Mutating a minibinder against a bacterial PD-(D/E)XK domain protein

The starting design is a 65-residue minibinder that sets two strands and two helices against its target, a bacterial PD-(D/E)XK endonuclease-like domain-containing protein. All structures and outcomes here come from computed models of the interface, not from measurements.

Target sequence: MMAAPGYNPLRWDCAAQGCFNLKRRPKIELFADCFPGRISFGDVDGIVEIGGNALLLEWKSEPRELPTGQRLLYQRLTRSGLCAAMVVVGDAETMLVDGTSIFDRGTRYPPHGYEPADLACIKRRLAAWSEWAERHPAIGLPR

Starting design: GRSPVVLSARAELNAEGRLVLTYQLPGRTRRMESSNEQLRELQEAHGAATPEELVEIVRRILDSR

The predicted pose of the binder on its target:
Amino acid sequence: MMAAPGYNPLRWDCAAQGCFNLKRRPKIELFADCFPGRISFGDVDGIVEIGGNALLLEWKSEPRELPTGQRLLYQRLTRSGLCAAMVVVGDAETMLVDGTSIFDRGTRYPPHGYEPADLACIKRRLAAWSEWAERHPAIGLPR
Amino acid sequence: GRSPVVLSARAELNAEGRLVLTYQLPGRTRRMESSNEQLRELQEAHGAATPEELVEIVRRILDSR
């Protein structure tokens, strides 16, 4: 479904002033016509890479259901095992955390919604992923 | 998703000495409570020597929004 004609032609999830429309952010929505079906670039709150493995971070201020497109993106992106995605629920300014959801190898845990988590839990999971990634460099990818 | 409009936010320590953030949103309230481990982690991250000092730091953050 397309946004109303008077709306910014960017994705409707970018309508909030001051969150995505700073003068320094490129207007990546101009590239949508380059892709089949007008696929849009997604935003990534964070990414880290170790040995060809990547972990994506998505931060949410509330434990809302992920939009279907975002959920499918993480399921498909992580299916190869070369990428994982962690969704963290919390206040980004204070860093008080109350939930998380993890996509790994095409599977989400928990299968729906979020499990309780605190900042220490998130740090432990990131450390565990880091240790795993160091031991499992991406084998078979062109170097 | 758009971020919800936050009408007000406050921070306090509850009876167990844990940090609680309360957000007033249109038609609802969102409450977040720290664990004891998270409280210690937040103290370290913000340079707070005591939980009371952390609450004051967090209040200043919330008030600056």

At the centre, binder Leu21, Met32, Gln38 and Leu42 gather around target Leu96, while binder His46, Val58 and Ile61 lie against target Thr94. Polar contacts surround this patch. Binder Arg28 pairs with target Glu62, binder Arg30 with target Asp98, and binder Arg65 with target Asp91 and Glu93. The binder's first helix also meets the target from Asp118 to Arg124. Each trial mutates the running best, initially this design, and is compared with it.

Trial 1 introduces V5P and Q38E, which are predicted to make the binder hold the target less well. Binder position 5, in a loop, has no lasting contact as either valine or proline. Gln38, in the binder's first helix, hydrogen-bonds to the backbone of target Val97 and Leu119. Glutamate keeps those bonds but brings a negative charge near target Asp118. Repulsion is a plausible cause, although the proline may contribute.

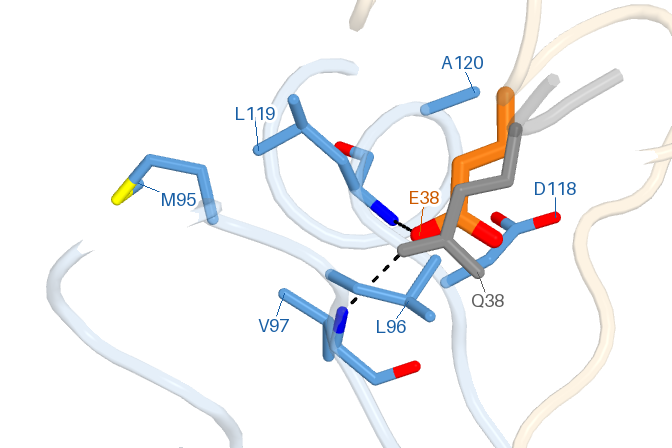
Q38E beside target Leu96, Val97, Asp118 and Leu119, with the old side chain in gray, the new one in orange and target residues in blue. The close-ups each come from a single predicted structure, whose polar contacts are dashed; some don't hold up in repeat predictions, and the text doesn't count them.

Trial 2 checks M32I in silico, and it looks like a downgrade. Met32, on the binder's third strand, rests against target Gly90, Leu96 and Asp98. Isoleucine is also hydrophobic, but shorter and branched near the backbone, so it may fit less easily in this setting. The variant cannot be placed reliably on the target, leaving its contacts unknown.

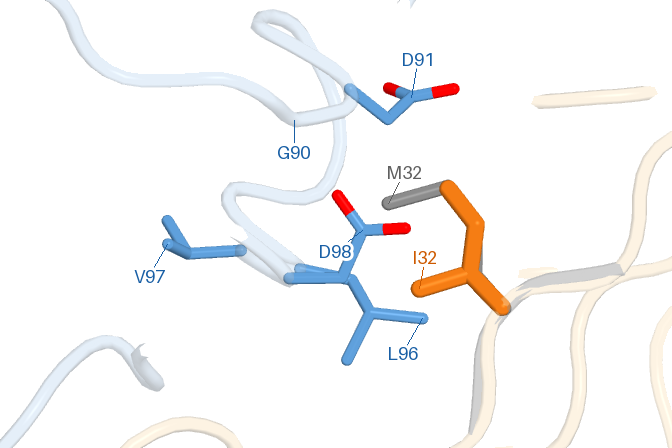
M32I, overlaid on the earlier pose, near target Gly90, Leu96 and Asp98.

Trial 3 combines R28K and R65L, and the computed verdict is a severely impaired binder. Arg28 on the binder's third strand forms a salt bridge with target Glu62, and the binder's terminal Arg65 bridges to target Asp91 and Glu93. Lysine keeps the charge with less reach, while leucine removes it. No dependable pose emerges, and either mutation could be responsible.

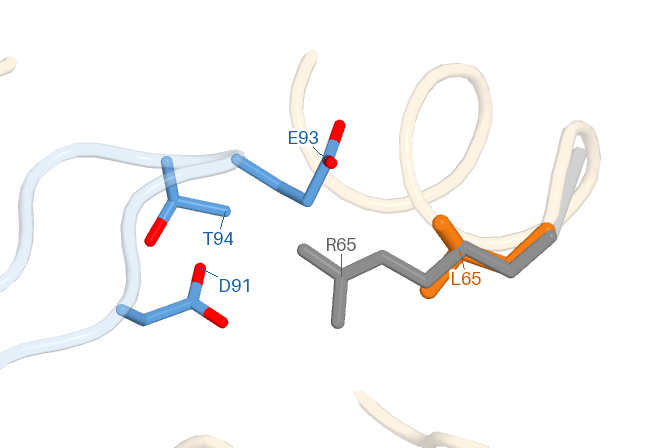
R65L beside target Asp91, Glu93 and Thr94.

In trial 4, the R28E variant, predicted binding is far weaker than in the running best. Binder Arg28 sits near target Arg64 as well as Glu62, so reversing its charge could in principle exchange one partner for the other. The model finds no convincing arrangement, which suggests that attraction to target Glu62 matters more than relief from target Arg64.

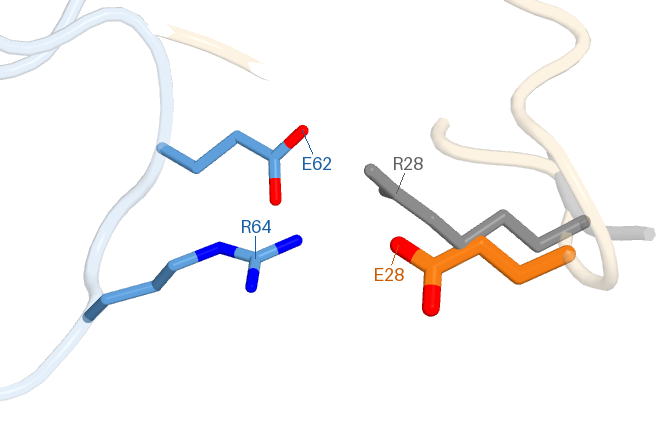
R28E with target Glu62 and Arg64.

In trial 5, with R30N, the modelled interaction is weakened. Arg30, also on the binder's third strand, hydrogen-bonds to the backbone of target Ser61, leans on target Glu62 and forms a salt bridge with target Asp98. Asparagine is neutral and probably too short to span these sites, though the variant's placement is uncertain.

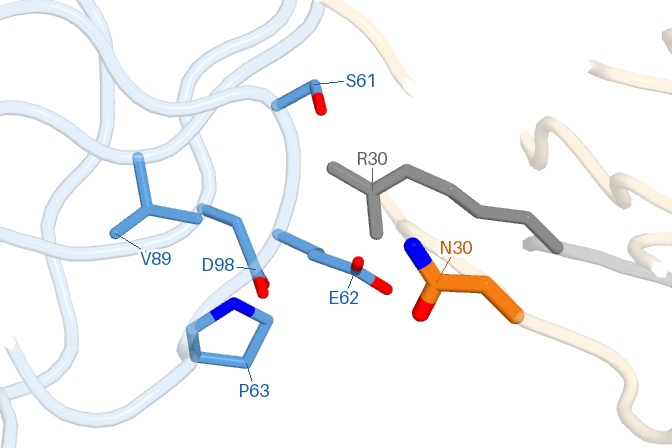
R30N among target Ser61, Glu62 and Asp98.

Trial 6 brings in E37R and Q38E, which are expected to make binding much worse. Glu37, in the binder's first helix, lies near target Asp118 and pairs with target Arg124. Arginine would turn that pairing into repulsion, while binder Glu38 would again face target Asp118. Both may hurt, but there is no trustworthy pose to check.

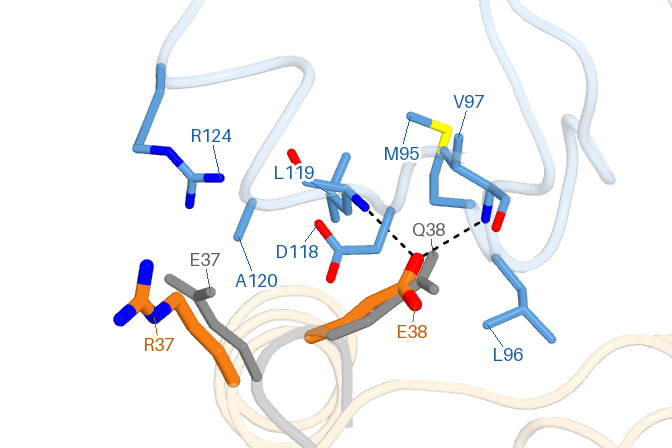
E37R and Q38E near target Asp118, Leu119, Ala120 and Arg124.

Trial 7 tests Y23A in silico, and it looks like a large downgrade. Tyr23, on the binder's second strand, hydrogen-bonds to target Asp91. Alanine has neither the reach nor the polar group for this, and the variant settles into no clear position. The lost bond, the lost bulk of the ring, or both may be to blame.

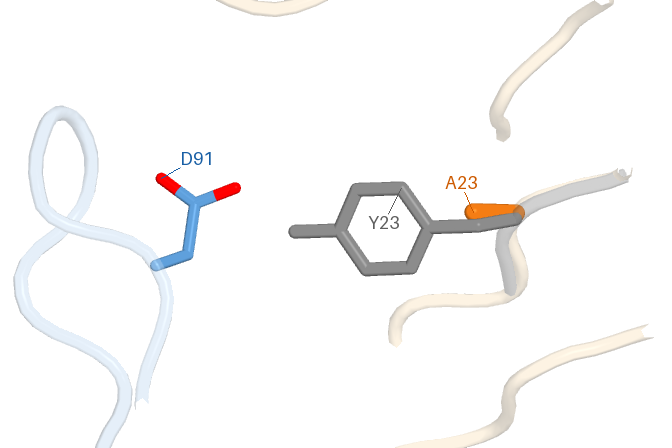
Y23A, overlaid on the earlier pose, with target Asp91.

Trial 8 pairs R28E with Q38E, and the predicted verdict is an impaired binder. In the running best's pose, these mutations would set acids beside target Glu62 and Asp118, but the variant's own pose is unresolved. The loss is smaller than with R28E alone, which the contacts do not explain.

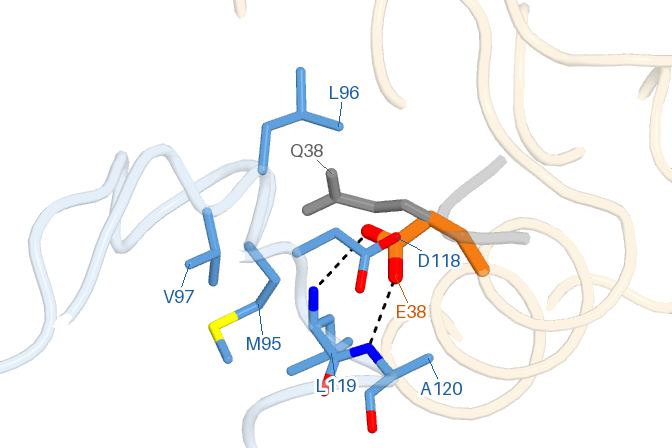
Q38E near target Val97, Asp118 and Leu119.

In trial 9, with Q38N and H46T, computed binding is much weaker than in the running best. Both binder residues reach from the first helix to the target's backbone, Gln38 at target Val97 and Leu119, and His46 at target Thr94. Such hydrogen bonds demand precise distances, and the shorter replacements may fall short. The complex is too uncertain to show this, and neither mutation is isolated.

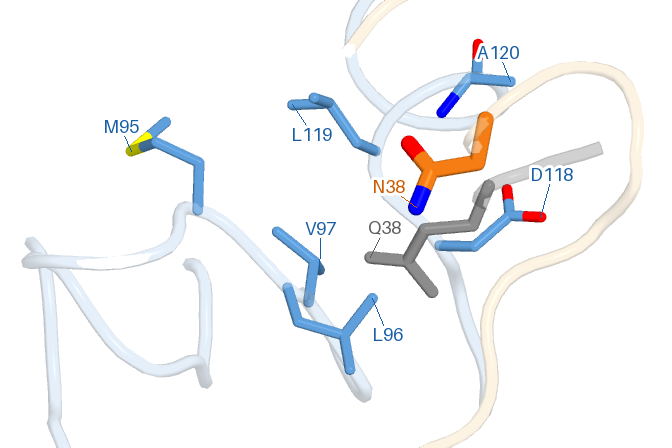
Q38N near target Leu96, Val97 and Leu119.

In trial 10, the S35T variant, the predicted interaction is strengthened. Ser35, in the loop just before the binder's first helix, hydrogen-bonds to target Asp118. Threonine keeps that bond and also nestles against the same residue. Its extra methyl group probably improves the fit without sacrificing the hydroxyl. S35T is carried forward into the running best.

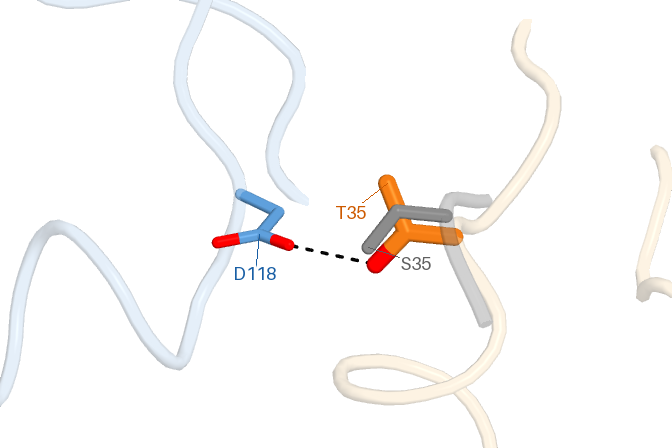
S35T beside target Asp118.

Trial 11 makes L42V and I61N, which are predicted to leave the design binding far worse. Leu42 in the binder's first helix touches target Met95 and Leu96, and Ile61 in its second helix touches target Glu93 and Thr94. One mutation shortens a hydrophobic side chain and the other substitutes a polar one. Poorer packing is a reasonable inference, although no reliable complex is obtained.

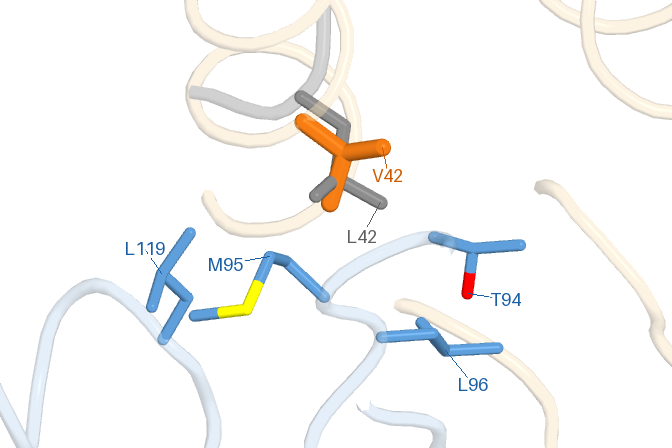
L42V, overlaid on the earlier pose, near target Met95, Leu96 and Leu119.

Trial 12 checks M32I in silico again, now alongside binder Thr35, and it looks like a downgrade. This time the contacts can be read. Isoleucine still meets target Leu96 and Asp98 but loses methionine's contact with target Gly90, consistent with its shorter reach.

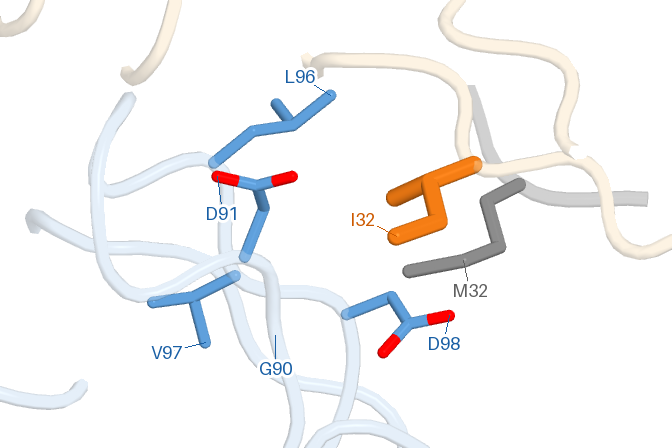
M32I with target Gly90, Leu96 and Asp98.

Trial 13 combines Y23K and M32I, and the computed verdict is an improved binder. Binder Lys23 replaces tyrosine's hydrogen bond to target Asp91 with salt bridges to both Asp91 and Glu93, a good match for this acidic loop. Binder Ile32 now reaches target Gly90 as well as Leu96 and Asp98. Elsewhere, binder Leu19, Leu42 and Leu62 gain contacts with target Leu96, Leu119 and Thr94, respectively. Binder Pro4 leaves target Glu62, binder Leu21 leaves target Leu96, and binder His46 loses its backbone hydrogen bond.

Since M32I alone hurts this same design, the lysine appears to make the difference, perhaps by letting the interface settle differently. Y23K is not tested alone, so whether isoleucine helps in its company is unknown. Both mutations are carried forward.

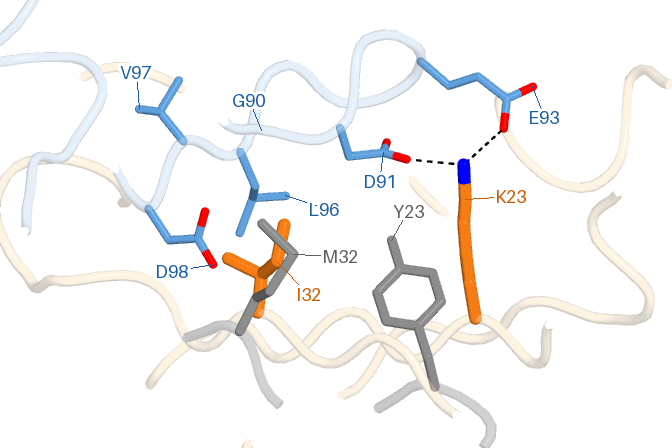
Y23K and M32I with target Gly90, Asp91, Glu93, Leu96 and Asp98.

In trial 14, with L19H and Q38M, modelled binding is far weaker than in the running best. Leu19, on the binder's second strand, lies against target Leu96, where a more polar histidine may be unwelcome. Methionine at binder position 38 cannot reproduce glutamine's hydrogen bonds to the target backbone. Either could explain why the variant has no well-defined pose.

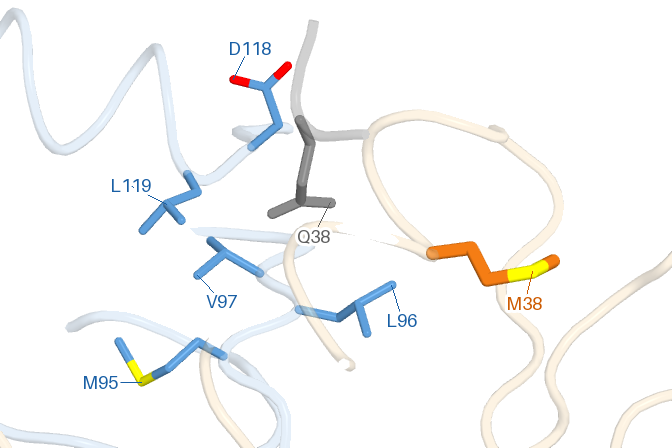
Q38M, overlaid on the earlier pose, near target Leu96, Val97 and Leu119.

In trial 15, with R2M and T35K, the predicted interaction is greatly weakened. Both positions are in binder loops. Arg2 only grazes target Ser61, and methionine makes no lasting contact. Lysine gives up threonine's hydrogen bond and close fit to target Asp118, scarcely reaching it despite the favorable charge. Other contacts shift too, with binder Leu21 trading target Thr94 for Leu96. Losing the threonine seems the likelier cause, but the mutations are not separated.

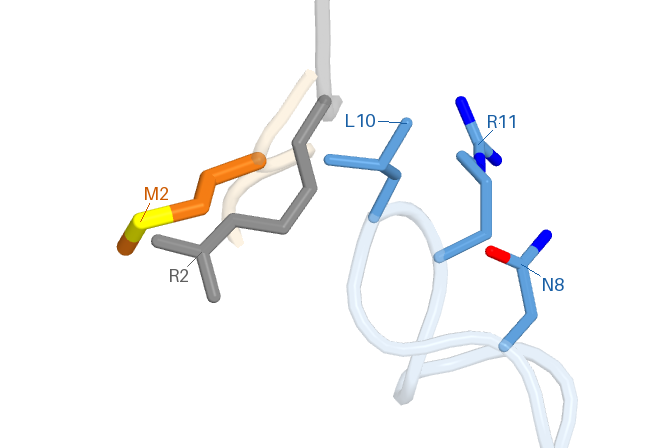
R2M near target Asn8, Leu10 and Arg11.

Trial 16 introduces E37P, which is predicted to make the design bind better. Binder Glu37 contacts target Ala120 and pairs with target Arg124, but also sits near the like charge of target Asp118. Proline gives up the salt bridge and only brushes target Asp118 and Ala120. The gain may come from removing repulsion, or from stiffening the first turn of the helix, where proline is often well tolerated. E37P joins the running best.

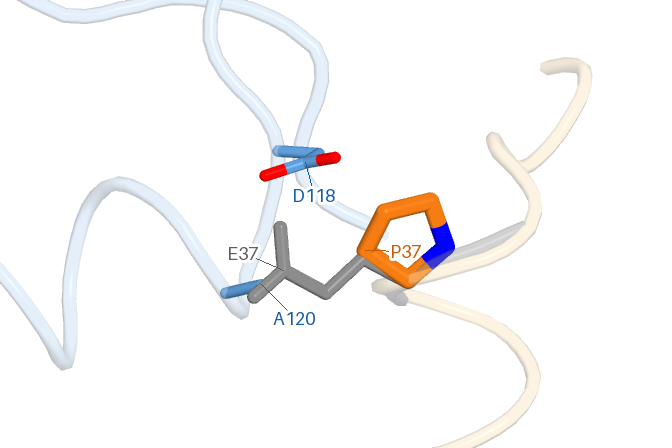
E37P near target Asp118 and Ala120, with the old binder overlaid on the new pose.

Trial 17 examines R28Y in silico, and it looks like a major downgrade. Tyrosine is large but uncharged, so it cannot replace binder Arg28's salt bridge to target Glu62, and the variant cannot be positioned with confidence. As with R28E, the likely lesson is that this charge pair matters.

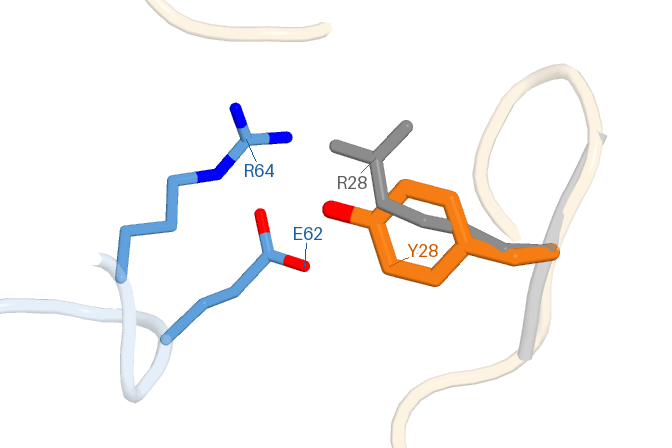
R28Y, overlaid on the earlier pose, with target Glu62 and Arg64.

Trial 18 is the Q43M variant, and the computed verdict is a roughly equivalent binder. Position 43 belongs to the binder's first helix, but neither glutamine nor methionine keeps in touch with the target, which probably explains the indifference. The mutation is not kept.

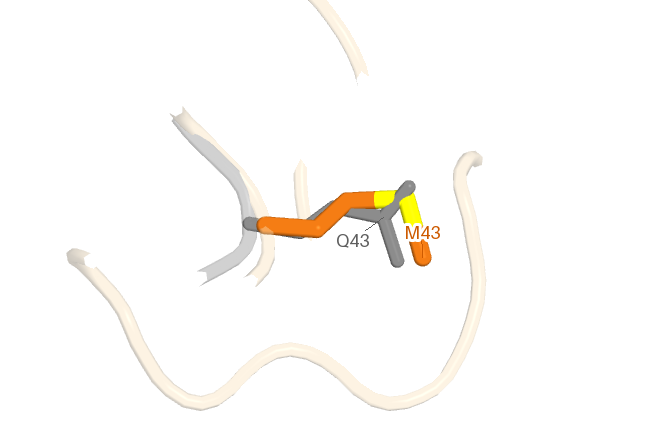
Q43M, with no target residue close enough to draw.

In trial 19, with V5K and N36E, predicted binding is about as strong as in the running best. Binder position 5 is in a loop and position 36 begins the first helix. Neither steadily engages the target before or after gaining a charge, and the running best stays unchanged.

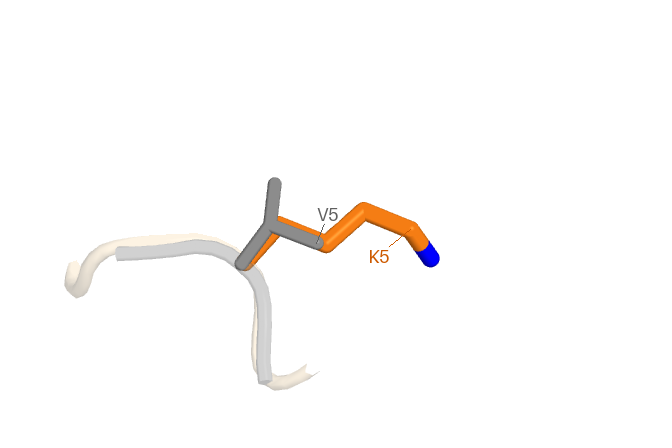
V5K, with no target residue near enough to be shown.

The best design overall is the one from trial 16, carrying Y23K, M32I, S35T and E37P. It is predicted to bind far better than the start, and its interface is modelled with confidence.

Final design: GRSPVVLSARAELNAEGRLVLTKQLPGRTRRIESTNPQLRELQEAHGAATPEELVEIVRRILDSR

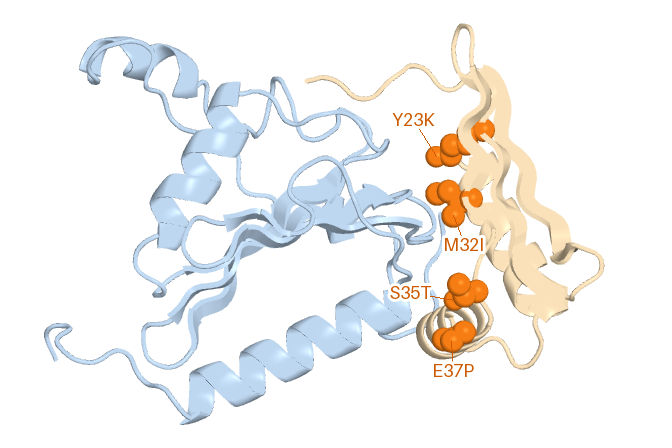
The whole final complex, with the target in pale blue, the binder in pale orange and side chains that differ from the start as orange spheres.

Against this target, the predictions favor a hydrophobic centre, with binder Leu19, Ile32 and Leu42 around target Leu96, and binder Leu21, Val58 and Leu62 against target Thr94. Isoleucine at binder position 32 is supported only together with Lys23. Around that centre they favor long, positive side chains facing the target's acids: binder Lys23 for Asp91 and Glu93, Arg28 for Glu62, Arg30 for Asp98 and Arg65 for Glu93. Near target Asp118 they prefer neutral binder residues, namely threonine at 35 for its hydrogen bond and fit, proline at 37, and glutamine at 38 to reach the target backbone.

The predictions argue against placing acids beside target Glu62 or Asp118 and against trimming the side chains that make polar contacts. On the weaker evidence of paired mutations, they also discourage smaller or more polar residues in the hydrophobic patch, and positive charges at binder positions 35 and 37, even with an acid nearby.